# Editing a nanobody against a Dictyoglomus HEAT repeat protein

The target, a HEAT repeat domain-containing protein from Dictyoglomus: MRNELVEVFVKYGKSIIPILIERLKEEDLEIKSSTIIALGRIGDKSVVPHIVEVLNNHEELAVVCAGALAKIGDKSALCQTSYNIRIKFYRTSFYARKDKKAS

The starting binder, a nanobody (VHH): DVQLVESGGGVVQPGGSLRLSCVASGYTSSDYVLGWYRQAPGKEREKVAHIARSGGTKYADSAKGRFTISRDESKNTVYLQMNSLRPEDTAAYYCRAFNLEYAYHYWGQGTLVTVSS

Structure prediction before any mutation:
């Protein structure tokens, strides 16, 4: 089931980025995850350091962070991630393409 | 598609125990948070507990000290052990999975728990 809040954030675009950066400070992993997905879809490179910080401090979010960085197009930030995180991202992306989305 | 099937609900006396099970079917390589929610008649659905893939757990205040969430990865199953049950624990209990990589969530159909003498 899609996260409708993510769609709302993306619709606002770059103007909501300061609010989303504050939202990344929330302890809840689900809040961080949806925020990172929205930031990646907005695509503003200014958020890259914030996503990298989450990636480095939260292994559970490493794949979603790597996905957002890839969507933003900042491949240098992906290259700076650990080898294990990059391998996990490529493995997860491969399997995600084979899985049907939740309907 | 990921599907979640709860079982283990029933009627129990106050002070009793029940163990709920939620079996996930379907494949996913994604990180997720598994949890239990409940909805009493006339009330909003509320979180009871969750467990992250790393094993970290979190409980609602109403569940602390009485309920334990756990998982068996070999069986794709998450459990809720409910001890010292009270009449106010009467509710439909729902299993939930939240995919951290895509922000998708899945709900089970629910299992009824009734605590009454």
């Amino acid at each position: 089931m899609r996260n409708e809040l993510v769609e709302v954030f993306v619709k606002y675009g770059k103007s909501i980025i300061p609010i989303l950066i504050e939202r990344l400070k929330e302890e809840d992993l689900e809040i961080k995850s949806s925020t990172i997905i929205a930031l990646g879809r907005i695509g503003d490179k200014s958020v890259v350091p914030h996503i990298v910080e989450v990636l480095n401090n939260h292994e559970e979010l490493a794949v979603v962070c790597a996905g957002a960085l890839a969507k933003i197009g900042d491949k240098s930030a992906l290259c700076q991630t650990s080898y294990n995180i990059r391998i996990k991202f490529y493995r997860t992306s491969f399997y995600a393409r084979k899985d049907k989305k939740a309907s | 598609d990921v599907q979640l099937v709860e079982s283990g609900g029933g009627v129990v006396q106050p002070g009793g125990s029940l163990r709920l099970s939620c079996v996930a079917s379907g494949y996913t390589s994604s990180d997720y948070v598994l949890g239990w929610y409940r909805q009493a008649p006339g009330k909003e659905r509320e979180k009871v507990a969750h467990i992250a893939r790393s094993g970290g757990t979190k409980y609602a205040d109403s569940a602390k000290g009485r309920f334990t969430i756990s998982r068996d990865e070999s069986k794709n199953t998450v459990y809720l052990q409910m001890n010292s049950l009270r009449p106010e624990d009467t509710a439909a209990y729902y299993c939930r999975a939240f995919n951290l990589e895509y922000a998708y969530h899945y709900w089970g159909q629910g299992t009824l728990v009734t605590v009454s003498s």

The target site combines helical residues (Leu29, Glu30, Ser33, Ser34, Ile37, Glu60, Leu61, Val63, Val64, Thr92, Tyr95) with loop residues (Met1, Arg2, Asn3, Asp28). Numbering runs sequentially along each chain, without an antibody scheme. All structures and effects on binding are computed, and none has been tested experimentally.

## Ser30Asn/Asp31Gly/Glu101Asp

The starting nanobody cannot be placed reliably on the target, so its contacts are unknown. What happens when two CDR1 edits accompany a shorter acid in CDR3?

Predicted binding is stronger, and this candidate becomes the current lead. A defined complex emerges, with binder Asp101 against target Val63, while binder Asn30 and Gly31 make no consistent contact. No single edit can be credited.

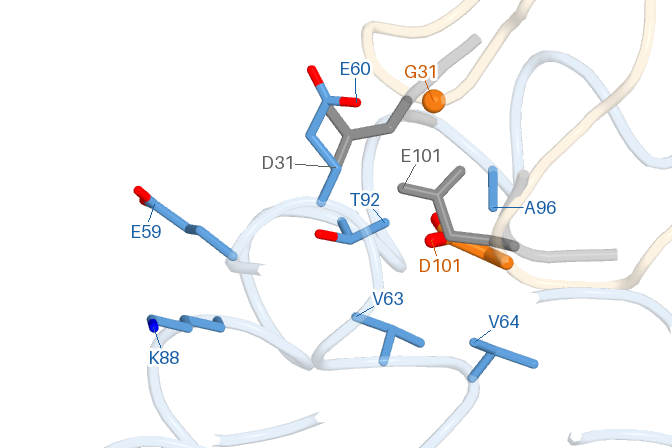
Glu101Asp and Asp31Gly with target Glu60, Val63 and Thr92; old side chains are gray, new ones orange and target residues blue. Each close-up shows one of several predicted models, with close polar atoms joined by dashes; some don't hold up in repeat predictions, and the text doesn't count them.

## Tyr32Gln/Arg96Val/Asp101Gly

In CDR3, Arg96 forms a salt bridge with target Glu30 and Asp101 meets target Val63; CDR1 Tyr32 has no regular partner. How does replacing all three fare?

The calculation heavily disfavors it, and the binding arrangement becomes uncertain. Losing the salt bridge is a plausible cause, though glycine may also loosen the loop.

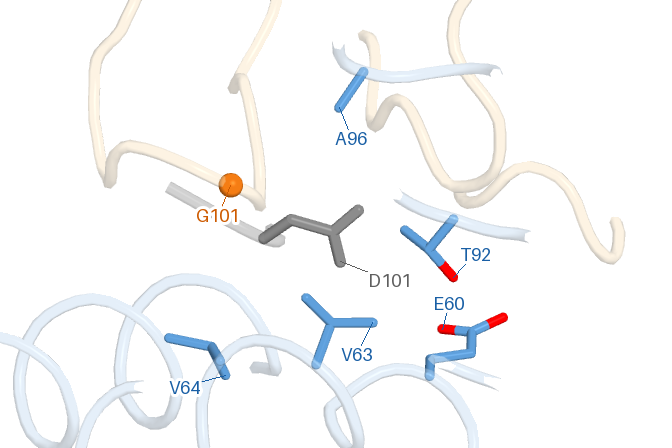
Asp101Gly, laid onto the earlier design's pose, with target Glu60, Val63 and Val64.

## Leu100Glu

CDR3 Leu100 nestles against target Leu29, Glu30 and Leu61, with a backbone hydrogen bond to target Ser33. What does glutamate do here?

Predicted affinity is far lower, with no reliable placement. A charge probably suits neither the target's hydrophobic leucines nor its acidic Glu30.

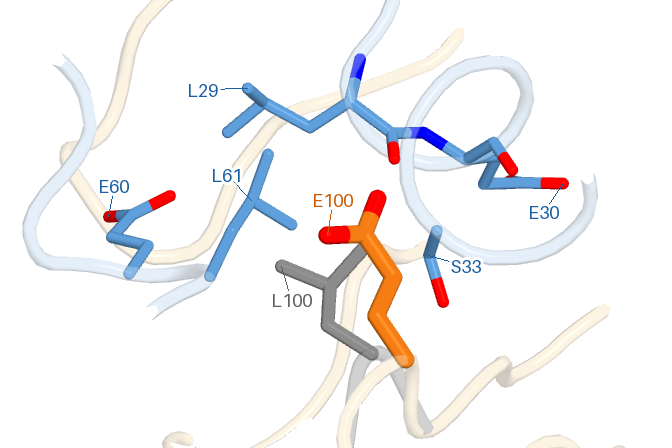
Leu100Glu with target Leu29, Glu30 and Leu61.

## Tyr32Val/Leu100Met/Tyr106His

Binder Leu100 lies against the target leucines, CDR3 Tyr106 rests on target Met1, and CDR1 Tyr32 lacks a consistent contact. What follows from editing them together?

The modelled interaction gets much weaker and loses its defined geometry. Flexible methionine may fit less snugly, or histidine may cover target Met1 less well; the effects cannot be separated.

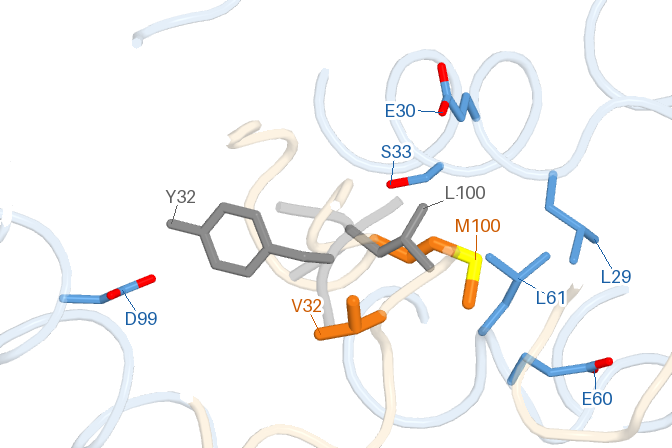
Leu100Met and Tyr32Val with target Leu29, Ser33 and Leu61.

## Val33Thr/Arg53Ser/Phe98Arg

Target Glu30 lies against CDR3 Phe98 and grazes CDR1 Val33, while CDR2 Arg53 brushes target Glu60. How do these polar replacements compare?

They are expected to reduce affinity sharply, and no clear complex remains. Losing the aromatic ring beside target Glu30 may cost more than a new positive charge returns, although the other edits could contribute.

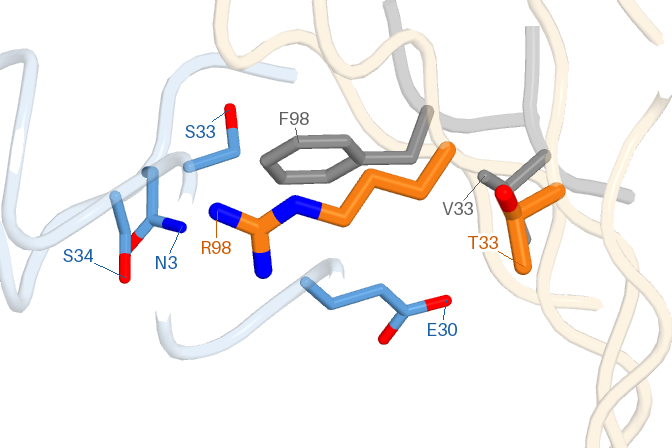
Phe98Arg and Val33Thr with target Asn3, Glu30 and Ser33.

## Leu100Ile

Binder Leu100 fits against target Leu29, Glu30 and Leu61. What if its isomer takes that place?

Predicted binding is weaker, and the placement becomes uncertain. The penalty is smaller than with glutamate, suggesting that hydrophobicity helps but that branching next to the backbone fits poorly.

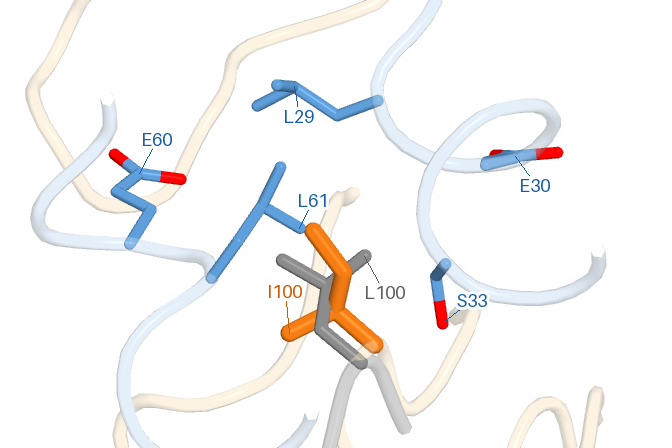
Leu100Ile with target Leu29, Glu30 and Leu61.

## Leu100Thr

How does threonine serve in place of binder Leu100, beside the same target leucines?

This candidate is strongly disfavored by the calculation and has no dependable position. Threonine branches like isoleucine but is smaller and polar, so it probably gives up more hydrophobic contact.

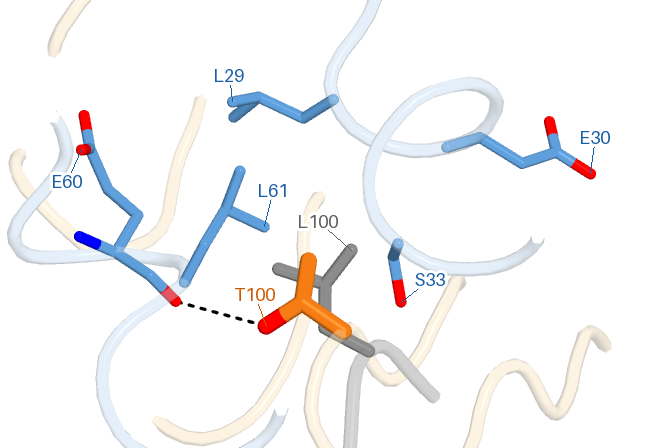
Leu100Thr with target Leu29, Ser33 and Leu61.

## Tyr27Arg/Phe98Lys/Asp101Met

Binder Phe98 contacts target Glu30, binder Asp101 contacts target Val63, and CDR1 Tyr27 has no lasting partner. What does this more positively charged combination do?

Predicted affinity is much lower, and new contacts cannot be assigned. Either CDR3 edit could disturb existing packing.

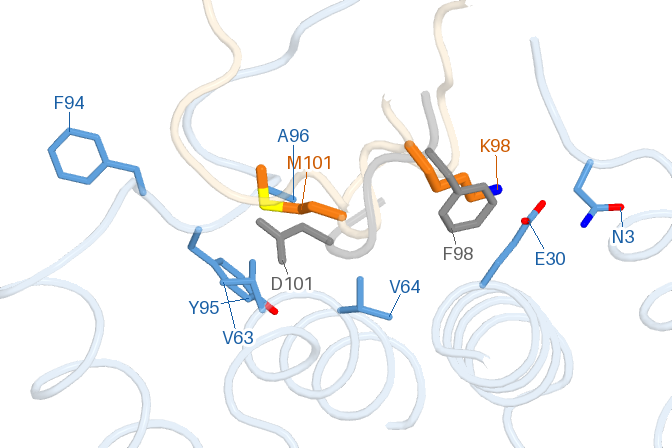
Asp101Met and Phe98Lys with target Glu30, Val63 and Tyr95.

## Ser29Leu

CDR1 Ser29 makes no sustained contact with the target. Does a larger, hydrophobic side chain matter here?

Predicted binding is about the same, and the edit is not kept. The nanobody shifts and its Tyr104 meets target Met1, but the new leucine finds no regular partner, which may explain the indifference.

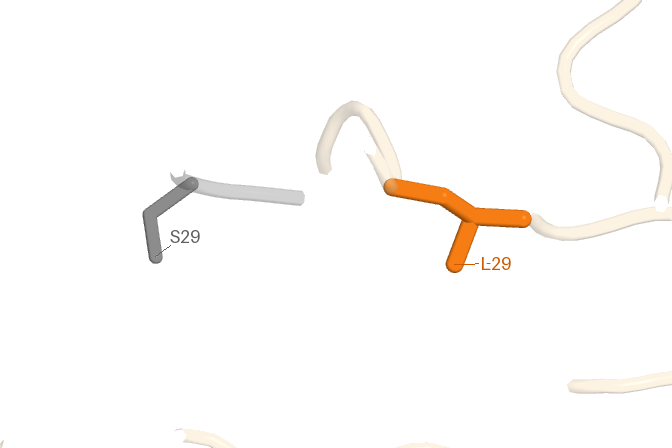
Ser29Leu, with the old binder laid onto the new pose and no target residue close enough to draw.

## Tyr27Gly

Binder Tyr27 likewise lacks a consistent contact. What happens without its side chain?

The modelled interaction is essentially unchanged, so the current lead stays. Glycine also has no stable partner, suggesting that the ring contributes little.

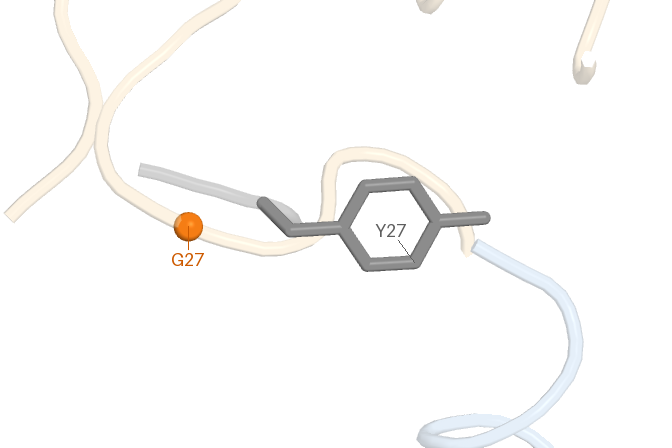
Tyr27Gly, with the old binder laid onto the new pose and no target residue within drawing range.

## Phe98Lys

The ring of binder Phe98 lies against target Glu30. How does lysine alone fare beside that acid?

Predicted binding is far weaker, without a trustworthy arrangement. Target Glu30 already pairs with binder Arg96, so position 98 probably needs to supply packing surface more than another charge.

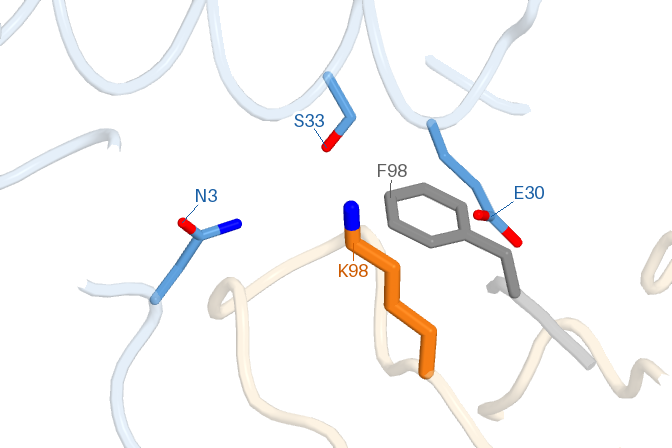
Phe98Lys with target Asn3, Glu30 and Ser33.

## Ser29His/Phe98Lys/Tyr102Asp

Binder Phe98 rests on target Glu30, CDR3 Tyr102 skims target Ile37, and binder Ser29 has no regular contact. What comes of changing all three?

The calculation strongly disfavors the combination and yields no clear placement. Phe98Lys alone carries a large penalty, so it could account for this result.

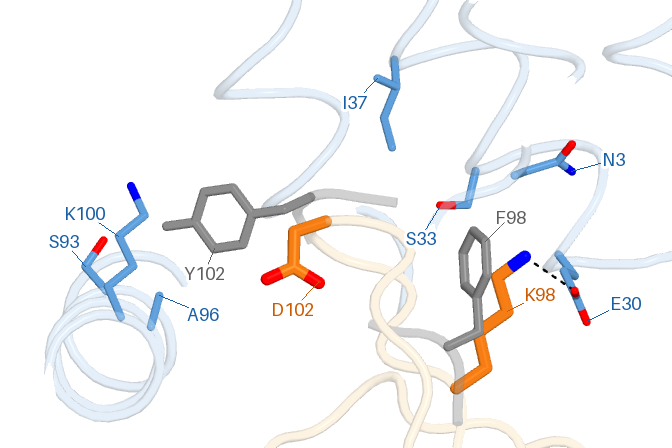
Phe98Lys and Tyr102Asp with target Glu30, Ser33 and Ile37.

## Tyr102Thr

Binder Tyr102 makes only glancing contact with target Ile37. What does a smaller hydroxyl-bearing residue do?

The edit is expected to enhance affinity, and it joins the current lead. Binder Thr102 still only grazes target Ile37, but the nanobody repositions. Its Ser54 hydrogen-bonds to target Glu60, while its Tyr104 rests on target Met1 and hydrogen-bonds to target Arg2. Removing bulk may let these other residues settle against the target.

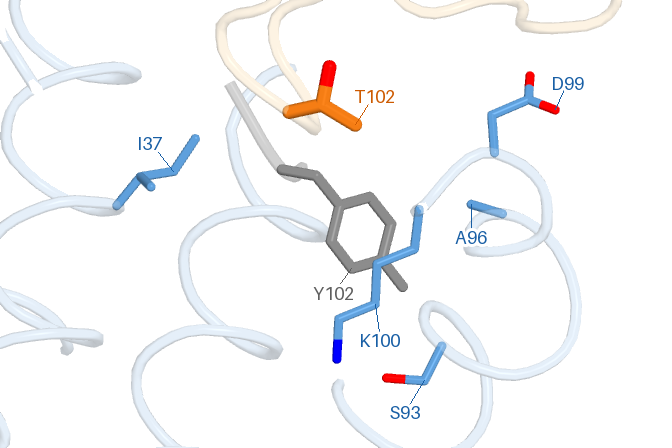
Tyr102Thr with target Ile37, Ser93 and Ala96.

## Leu100Trp

Binder Leu100 now contacts target Leu29 and Leu61, keeping its backbone hydrogen bond to target Ser33. How does a large aromatic residue compare?

The modelled interaction gets far weaker, and its geometry is no longer reliable. Tryptophan is probably too bulky for a space that suits leucine.

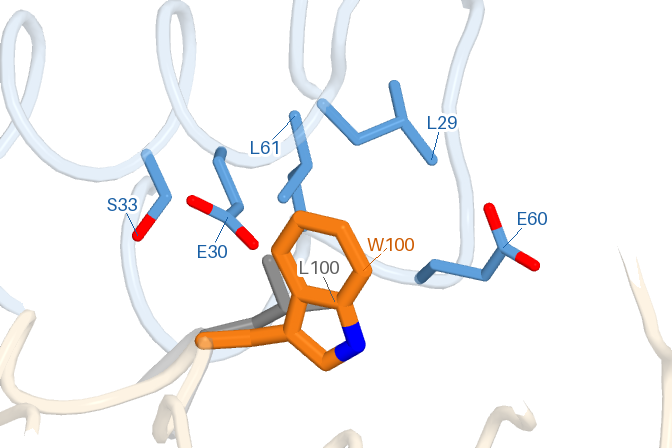
Leu100Trp with target Leu29, Ser33 and Leu61.

## His105Pro

CDR3 His105 shares a backbone-to-backbone hydrogen bond with target Met1. What is the effect of proline, whose ring closes onto its backbone nitrogen?

Predicted affinity is much higher, making this candidate the current lead. Binder Pro105 has no persistent target contact. As the nanobody shifts, its Ala103 gains a backbone hydrogen bond to target Asn3, and its Tyr104 loses the bond to target Arg2. These exchanges alone hardly explain so large a gain; proline may stiffen CDR3 in a suitable shape.

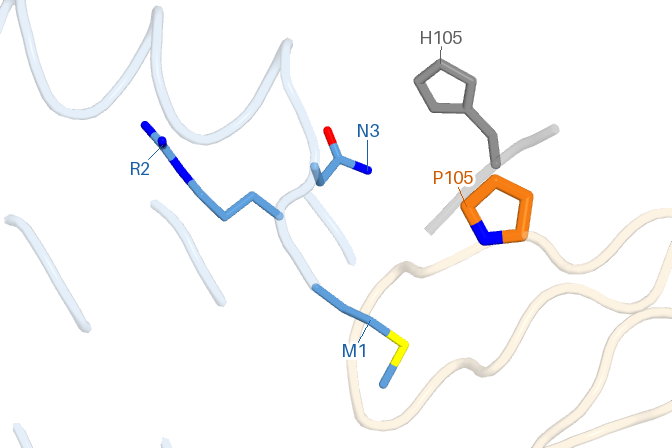
His105Pro with target Met1, Arg2 and Asn3.

## Asn30Ser

CDR1 Asn30 now brushes target Thr92. What happens when the original serine returns?

Predicted affinity holds roughly level, and the current lead keeps asparagine. Serine makes only marginal contact with target Val63, so the choice between them appears unimportant in this background.

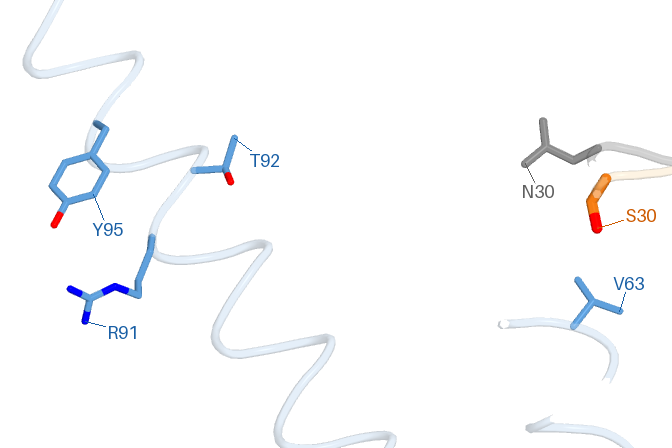
Asn30Ser with target Val63, Thr92 and Tyr95.

## Arg53Ile

CDR2 Arg53 now lies against target Tyr95 and has a backbone hydrogen bond to target Glu60. How does isoleucine fare?

Predicted binding is weaker, and arginine stays. Isoleucine only grazes target Glu60. In the shifted complex, binder Ser54 loses its backbone hydrogen bond to that acid, although binder Tyr27 reaches target Phe94. Arginine's length and charge probably help hold CDR2 in place.

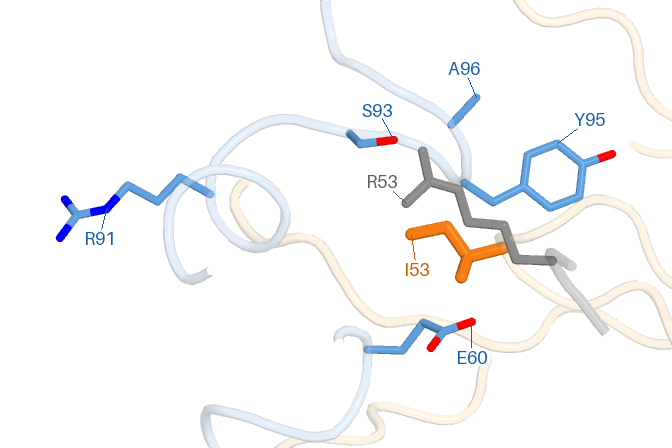
Arg53Ile with target Glu60, Arg91 and Tyr95.

## Ser30Asn/Asp31Gly/Glu101Asp/Tyr102Thr/His105Pro

The best design overall carries these edits: DVQLVESGGGVVQPGGSLRLSCVASGYTSNGYVLGWYRQAPGKEREKVAHIARSGGTKYADSAKGRFTISRDESKNTVYLQMNSLRPEDTAAYYCRAFNLDTAYPYWGQGTLVTVSS

Its predicted binding is far stronger than that of the starting nanobody, and its interface is modelled with confidence.

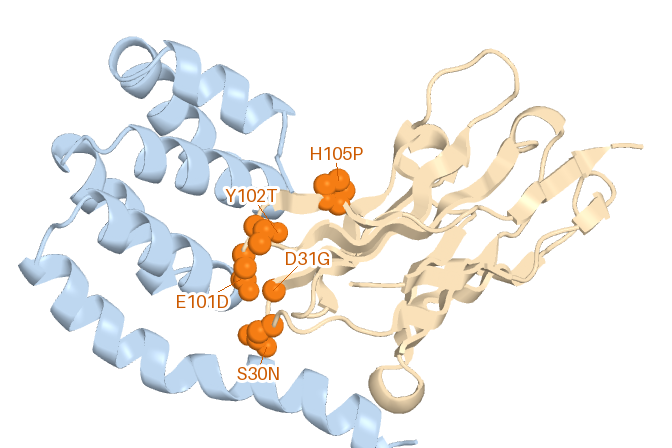
The final complex, with the target pale blue, the binder pale orange and side chains that differ from the start as orange spheres.

The predictions favor an interface centered on CDR3. Binder position 100 prefers leucine against target Leu29 and Leu61, and position 98 prefers phenylalanine over lysine against target Glu30. That acid also meets binder Val33 and forms a salt bridge with binder Arg96, though neither residue is tested alone. In CDR2, arginine is preferred to isoleucine at position 53, beside target Glu60 and Tyr95.

Around this core, framework Lys47 pairs with target Asp28, binder Asp101 meets target Val63, and binder Ala103, Tyr104 and Tyr106 engage the target's N-terminus. The calculations also favor a small threonine at binder position 102 and a rigid proline at 105, apparently through loop shape and placement.

The changes to avoid, on these predictions, are charged, polar, beta-branched or oversized residues at binder position 100, and trading the ring at binder position 98 for a positive charge simply because a target acid lies nearby.